Tuning a minibinder against the toxin RelE

The chemical problem at this site on RelE, a bacterial addiction module toxin, was to cover a patch of β-sheet bearing isoleucines and tyrosines while also accommodating the lysines, arginine and aspartate around it. A helical binder had to present greasy and charged side chains within a few turns of each other.

The target sequence was: MNVIKKKKLDGYATQHTDAAEQLTSWRKLFEKSDFSDIHAIRAALPTADFADPYTVFNIKGNNYRLITIIHYRPQRVYIKEFFTHAEYDQWNRKRSKRK

The starting binder, 76 residues long, was: SKKERRVERLKAQIRYKIALLEEMFEELEDLVKEFKKDPSKKSKRKVIKLAREIVEHIKELIDLKRQLREAIKAAQ

Predicted complex (target, then binder):
């Protein structure tokens, strides 16, 4: 898949050096893979979650969440946000209350 | 009901399309900055290609919103 705005990942890795190796591993996995849907992603990354309309990945165990938008047909992955576990919980609560 | 489920499906499609367009506009802004910094045939083609894709997605979003208005009426 094509990872759009890879520069954002470089920024996250600089800000969170403990996540840098796993962010690189995540990027390389997606660049070499042609996932057709969320089921294919979960086969490779069982902890991947769908938080409509986003696809969310655990990075460095439960410490971080990588927020993406995936356009499967053209095989594009957009990098939206990178949160600590606490930041993600707060962001997700705010989204649910507004809906 | 079947009509209420269609309304919810259209809302979900619209949420997804809006979220996708937000990322595509952010990408376009970056490509325009790159073109302004280093004008070339390649950088110009990247800008135009993405802009055309964004227009196509906007047309799809407009139609989804029309379908949603009709589905809401049908569910009343």
């Amino acid at each position: 898949m094509n990872v759009i705005k890879k520069k954002k990942l470089d920024g996250y890795a600089t800000q969170h050096t403990d996540a840098a190796e796993q962010l690189t591993s995540w990027r390389k996995l997606f660049e070499k893979s042609d996932f057709s849907d969320i089921h294919a992603i979960r086969a490779a990354l069982p902890t991947a979650d769908f938080a409509d309309p986003y696809t969310v990945f655990n990075i460095k165990g439960n410490n971080y969440r990588l927020i993406t938008i995936i356009h499967y047909r053209p095989q594009r992955v957009y990098i939206k946000e990178f949160f600590t576990h606490a930041e993600y919980d707060q962001w997700n609560r705010k989204r649910s209350k507004r809906k | 009901s079947k009509k209420e489920r269609r309304v919810e499906r259209l809302k979900a499609q619209i949420r997804y399309k809006i979220a996708l367009l937000e990322e595509m506009f952010e990408e376009l802004e970056d490509l325009v900055k790159e073109f302004k910094k280093d004008p070339s045939k390649k950088s110009k083609r990247k800008v135009i290609k993405l802009a055309r894709e964004i227009v196509e997605h906007i047309k799809e979003l407009i139609d989804l919103k029309r379908q949603l208005r009709e589905a809401i009426k049908a569910a009343q």

All structures and outcomes here were computed, so a change in binding means a prediction and never a measurement. Each mutant carried a single change to the parent, the best design up to then. Binder positions 50 and 53 lay on its second helix, and all the others discussed lay on its first.

The first mutant changed alanine 19 to histidine. Ala19 had just grazed the target's Pro53, Tyr54 and Ile69. With histidine in place, the target was predicted to be engaged far worse than by the parent. No reliable pose emerged, perhaps because the ring could not fit where a methyl group had been.

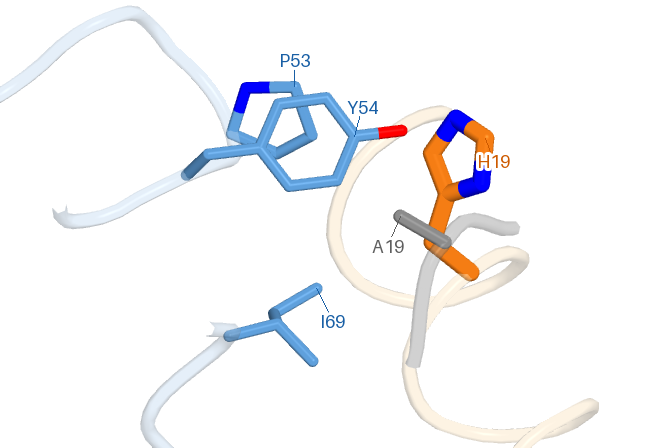
Alanine 19 to histidine near Pro53, Tyr54 and Ile69, with the old side chain gray, the new one orange and target residues blue. Dashes in these pictures mark polar contacts in a single prediction; the text goes by what most predictions agree on, which may be fewer bonds.

Next came tyrosine 16 to glutamate. Tyr16 had rested on the target's Pro53 and hydrogen bonded to the backbone of its Ile70. The change made predicted binding much weaker. Glu16 only brushed the target's His71, and the binder shifted: its Arg15 lost a salt bridge to target Asp52, while its Leu20 and Glu27 picked up target Pro74 and Arg76, respectively. The aromatic ring and its hydrogen bond had probably held the helix in register.

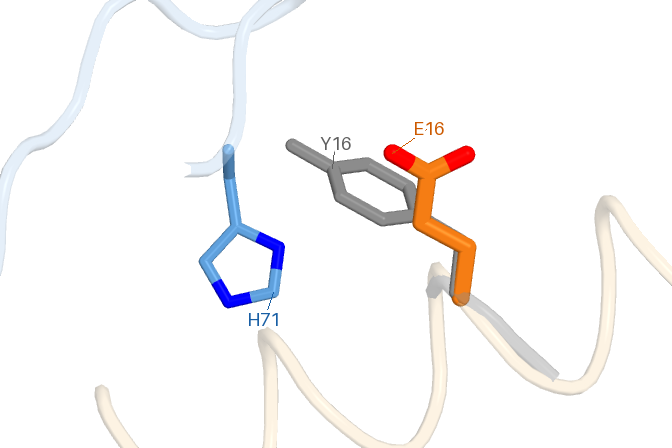
Tyrosine 16 to glutamate near target His71, with the old binder laid onto the new pose.

Glutamate 23 to aspartate shortened a side chain that had lain across the target's Ile69 and Tyr78 and formed a salt bridge with its Lys80. Against the parent, this likely lost on binding by a wide margin. The complex could not be modelled with confidence. Removing a methylene plausibly cost packing and pulled the charge toward the hydrophobic surface.

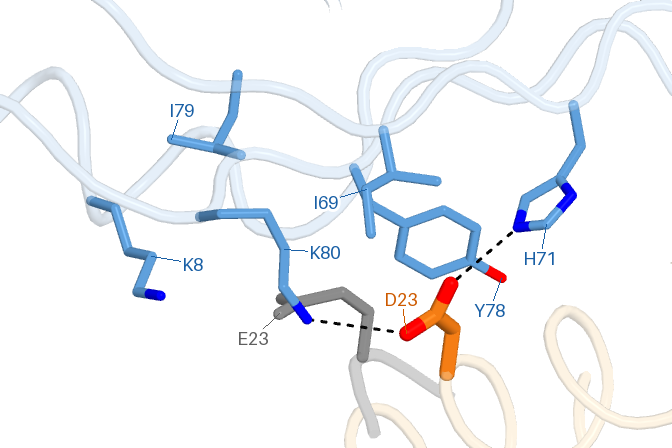
Glutamate 23 to aspartate among target Ile69, Tyr78 and Lys80.

Arginine 15 to leucine replaced a residue that paired with the target's Asp52 but also sat near the like charge of its Lys99. This mutant was expected to bind less tightly. Leu15 settled against target Pro53, which apparently did not repay the lost salt bridge, even with the repulsion gone.

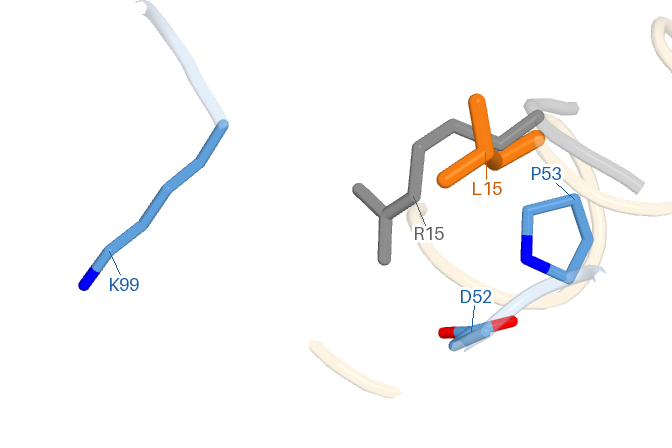
Arginine 15 to leucine beside target Asp52, Pro53 and Lys99.

Leucine 50 to phenylalanine altered a position with no consistent target contact. With it in place, the modelled binder engaged the target better than the parent did. Phe50 reached the target's Tyr78, so the larger ring seemed to bridge a gap that leucine had left open. This mutant became the parent.

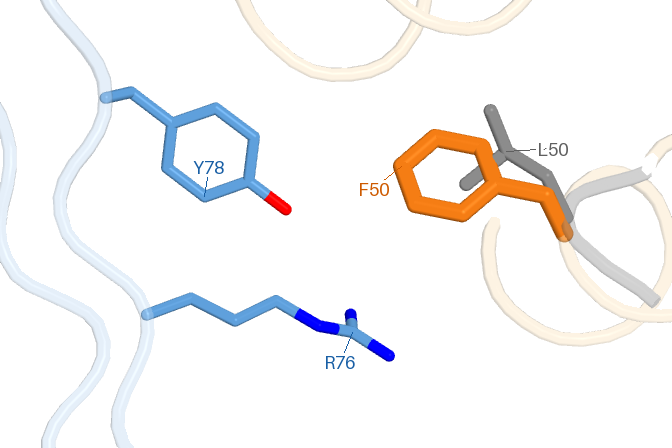
Leucine 50 to phenylalanine near target Arg76 and Tyr78.

Alanine 19 to lysine was tried on this parent, where Ala19 nestled against the target's Pro53, Tyr54 and Ile69. It made computed binding far weaker, and no dependable pose was found. As with histidine, crowding was the likely cause, here compounded by a charge in nonpolar surroundings.

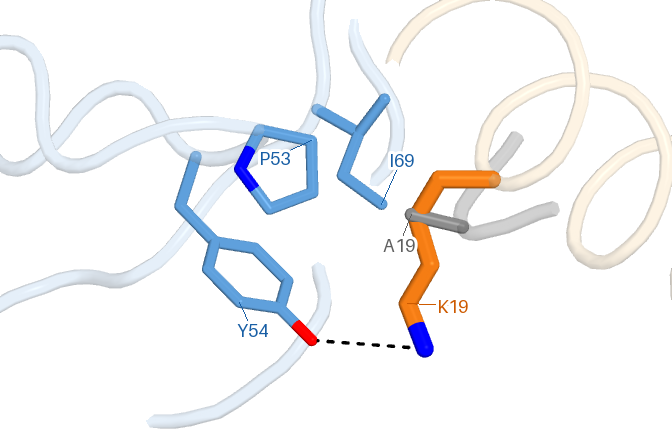
Alanine 19 to lysine beside target Pro53, Tyr54 and Ile69.

Glutamate 53 to methionine removed the acid that paired with the target's Arg76. Against the parent, it likely lost on binding. Met53 found no lasting partner, and the binder's Glu27 took over the arginine. Binder residues Ala19, Leu20 and Met24 lost contact with target Tyr54, Ile69 and Tyr78, respectively, suggesting that the original salt bridge had helped seat the first helix too.

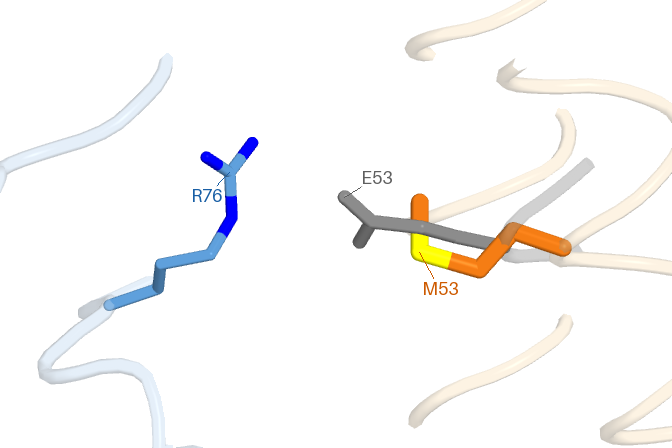
Glutamate 53 to methionine near target Arg76.

Glutamate 23 to histidine put a ring where the acid had leaned on the target's Ile69, Tyr78 and Lys80 and paired with the lysine. The binder was expected to hold less tightly. His23 touched the same residues without the salt bridge. The binder's Tyr16 gained target Ile69, but its Ala19 and Leu20 lost that residue, and Ala19 also left target Pro53. The rigid ring may have disturbed the neighboring packing.

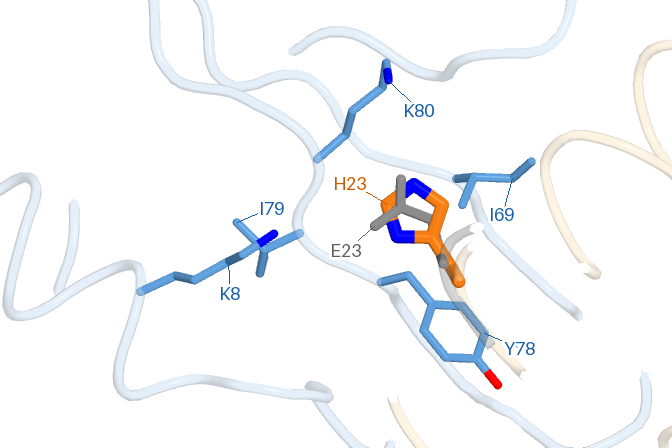
Glutamate 23 to histidine among target Ile69, Tyr78 and Lys80.

Glutamate 23 to aspartate was then repeated with Phe50 present, Glu23 still touching the target's Ile69, Tyr78 and Lys80. Predicted engagement was far worse than the parent's. Again there was no trustworthy pose, which suggested that the right charge could not compensate for a short side chain.

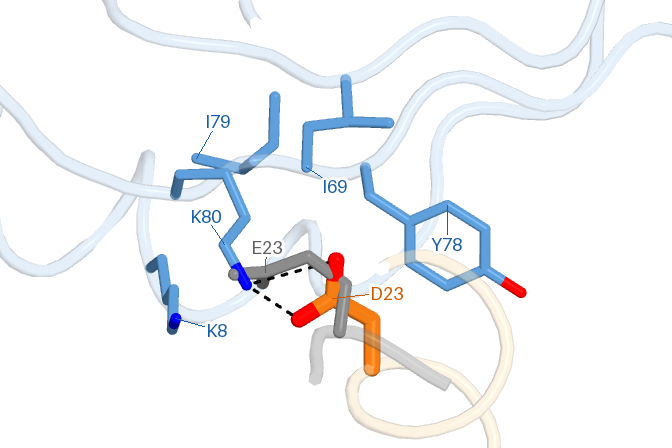
Glutamate 23 to aspartate near target Ile69, Tyr78 and Lys80.

Glutamate 27 to histidine changed a residue lying against the target's Ile4. It made predicted binding stronger. His27 kept that same contact, so the contacts alone did not explain the gain, though a flat, mostly neutral ring might suit an isoleucine better than a carboxylate does. The change joined Phe50 in the parent.

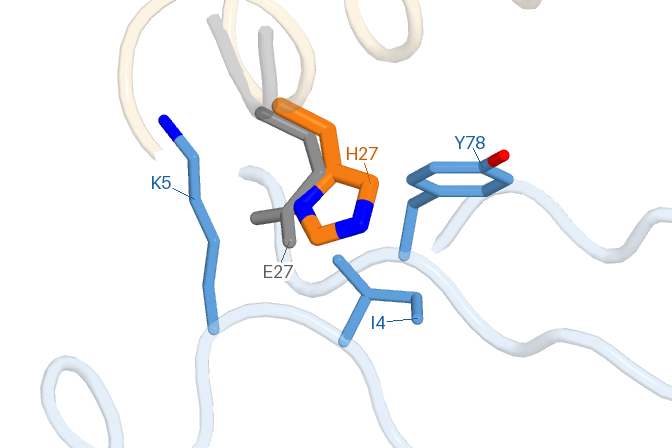
Glutamate 27 to histidine near target Ile4, Lys5 and Tyr78.

Glutamate 23 to methionine took the charge off the side chain spanning the target's Ile69, Tyr78 and Lys80. Against the parent, it likely won on binding. Met23 kept those packing partners, although the salt bridge went and the binder's Met24 lost target Tyr78. Taken with aspartate and histidine, this implied that a long, flexible, nonpolar chain mattered more here than pairing with the lysine. Met23 was carried forward.

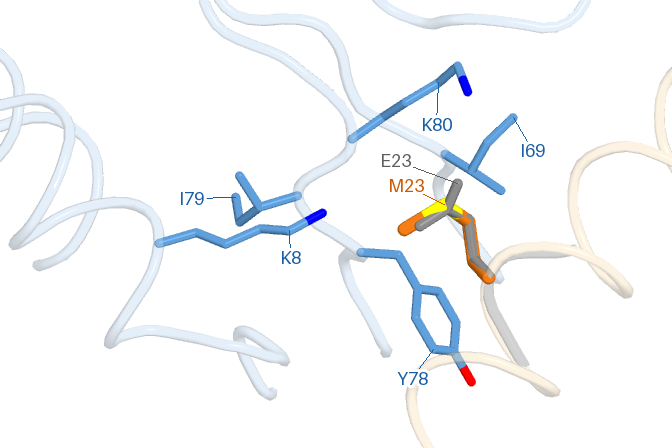
Glutamate 23 to methionine among target Ile69, Tyr78 and Lys80.

Alanine 19 to serine added a hydroxyl to the methyl tucked against the target's Pro53, Tyr54 and Ile69. This mutant was expected to bind less tightly. Ser19 retained only the Ile69 contact. Even a small polar group seemed unwelcome here, although it cost less than histidine or lysine had.

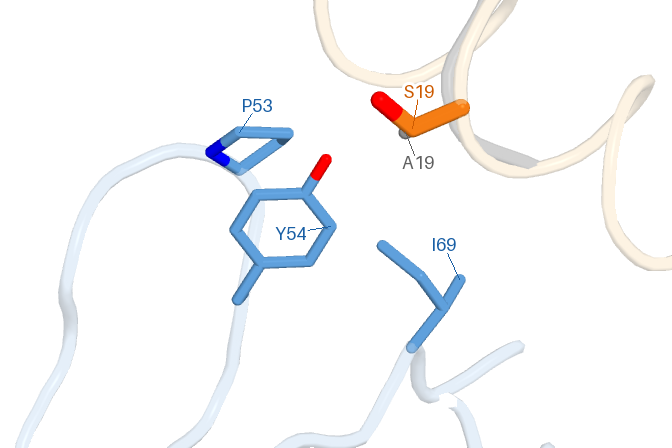
Alanine 19 to serine beside target Pro53, Tyr54 and Ile69.

Glutamate 22 to glutamine neutralized a residue that only skimmed the target's Lys80. The target was predicted to be engaged about as well as by the parent, which was retained. Gln22 made no persistent contact, while the binder's Tyr16 added packing with target Ile70. The acid had probably contributed little.

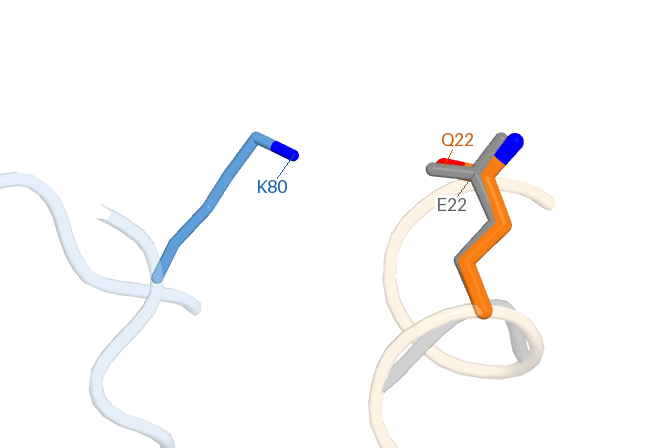
Glutamate 22 to glutamine near target Lys80.

Arginine 15 to alanine truncated the side chain that paired with the target's Asp52 near its Lys99. It made computed binding weaker. Ala15 made only glancing contact with target Pro53. With leucine also having fallen short, the salt bridge was the likeliest thing missing from both.

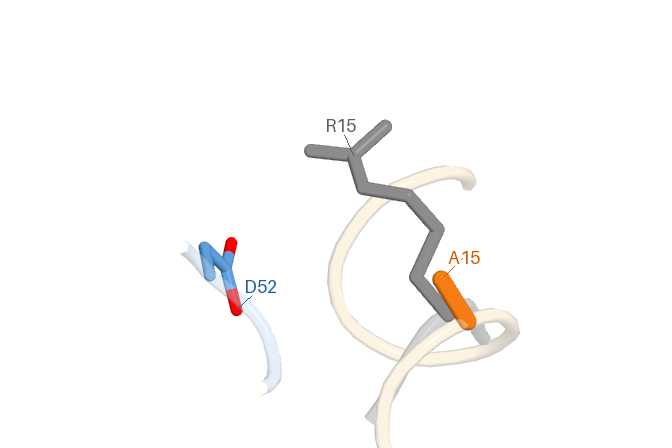
Arginine 15 to alanine near target Asp52.

Histidine 27 to phenylalanine exchanged the ring resting on the target's Ile4. Against the parent, it likely tied on binding, and His27 stayed. Phe27 also lay on Ile4, and the binder's Met24 regained target Tyr78. Ring shape appeared to count for more than histidine's nitrogens.

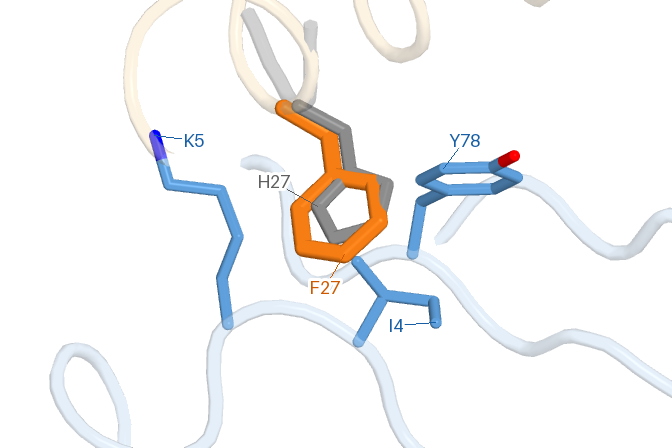
Histidine 27 to phenylalanine near target Ile4, Lys5 and Tyr78.

Histidine 27 to isoleucine offered the target's Ile4 an aliphatic partner in place of the ring. The binder was expected to bind much less tightly. Ile27 touched target Lys5 and Tyr78 as well as Ile4, but the binder's Leu20 came off target Ile69. Branching near the backbone may have wedged the helix away from the sheet, so hydrophobicity alone was apparently not enough.

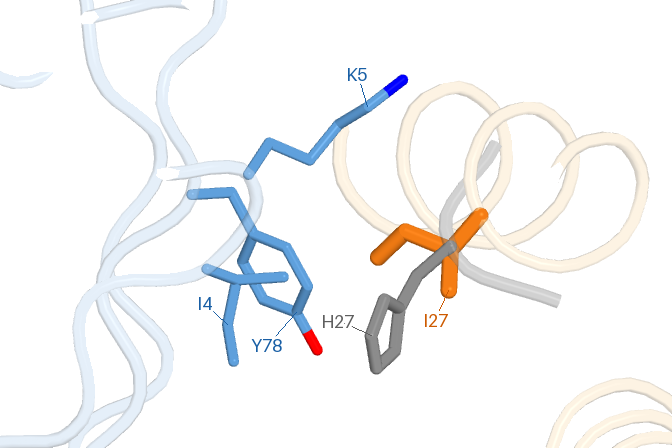
Histidine 27 to isoleucine near target Ile4, Lys5 and Tyr78.

Alanine 12 to lysine placed a positive charge at a position in faint contact with the target's Asp52. Modelled engagement was about the same as the parent's, so Ala12 remained. Lys12 was just as marginal and formed no salt bridge, perhaps because the binder's Arg15 already occupied the aspartate.

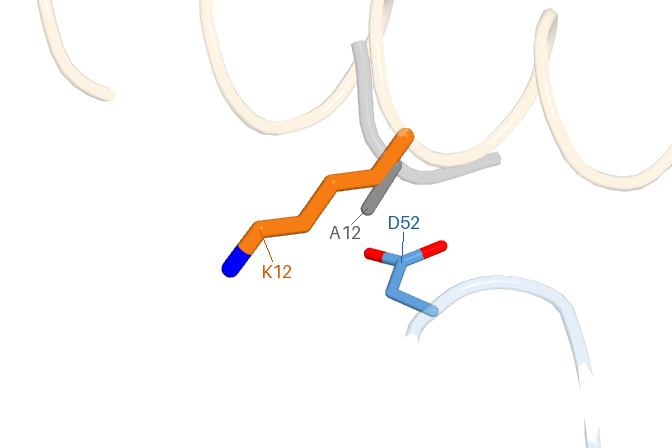
Alanine 12 to lysine near target Asp52.

Phenylalanine 50 to asparagine removed a ring that, in this parent, lay against the target's Arg76. It made predicted binding weaker. Asn50 had no stable contact, and the return of binder Met24 to target Tyr78 did not make up the difference. Like leucine, asparagine probably lacked the reach and flat face of the ring.

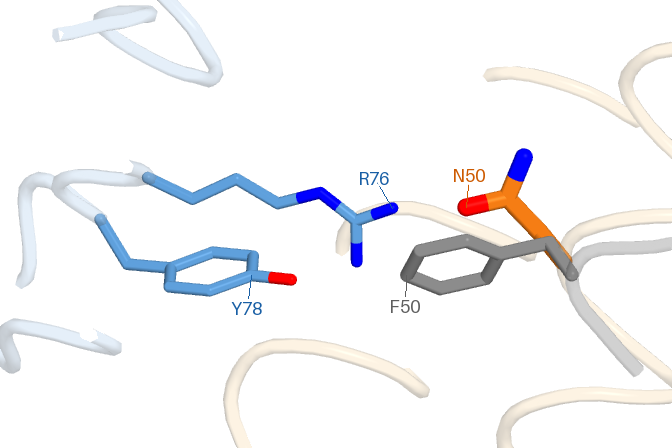
Phenylalanine 50 to asparagine near target Arg76 and Tyr78.

The best design therefore combined leucine 50 to phenylalanine, glutamate 27 to histidine and glutamate 23 to methionine. It had a confidently modelled interface and was predicted to bind far better than the starting binder.

Its sequence was: SKKERRVERLKAQIRYKIALLEMMFEHLEDLVKEFKKDPSKKSKRKVIKFAREIVEHIKELIDLKRQLREAIKAAQ

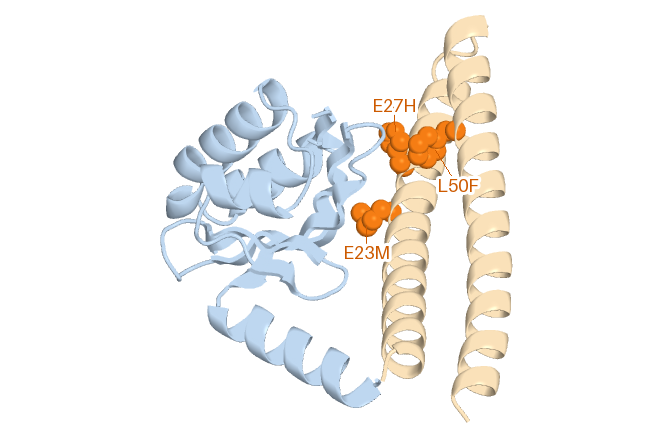
The final complex, with the target pale blue, the binder pale orange and the changed side chains as orange spheres.

Overall, the predictions favored a close, nonpolar fit to the sheet. On the binder, that meant Tyr16 at the target's Pro53 and Ile70 backbone, little Ala19 against its Pro53, Tyr54 and Ile69, and long, flexible Met23 across its Ile69, Tyr78 and Lys80. Flat rings were preferred at the flanks, with histidine or phenylalanine at 27 facing target Ile4, and phenylalanine at 50 by target Arg76 and Tyr78. Among the charges, they favored keeping binder Arg15 with target Asp52 and binder Glu53 with target Arg76. The binder's Leu20, on target Ile69, His71 and Tyr78, and its Glu26 and Asp30, paired with target lysines, also lined the interface but were never varied.

The predictions disfavored bulk or polarity at binder position 19, glutamate at 16, aspartate or histidine at 23, isoleucine at 27, asparagine at 50, and nonpolar replacements at 15 or 53. The charge changes tried at 12 and 22 made little computed difference.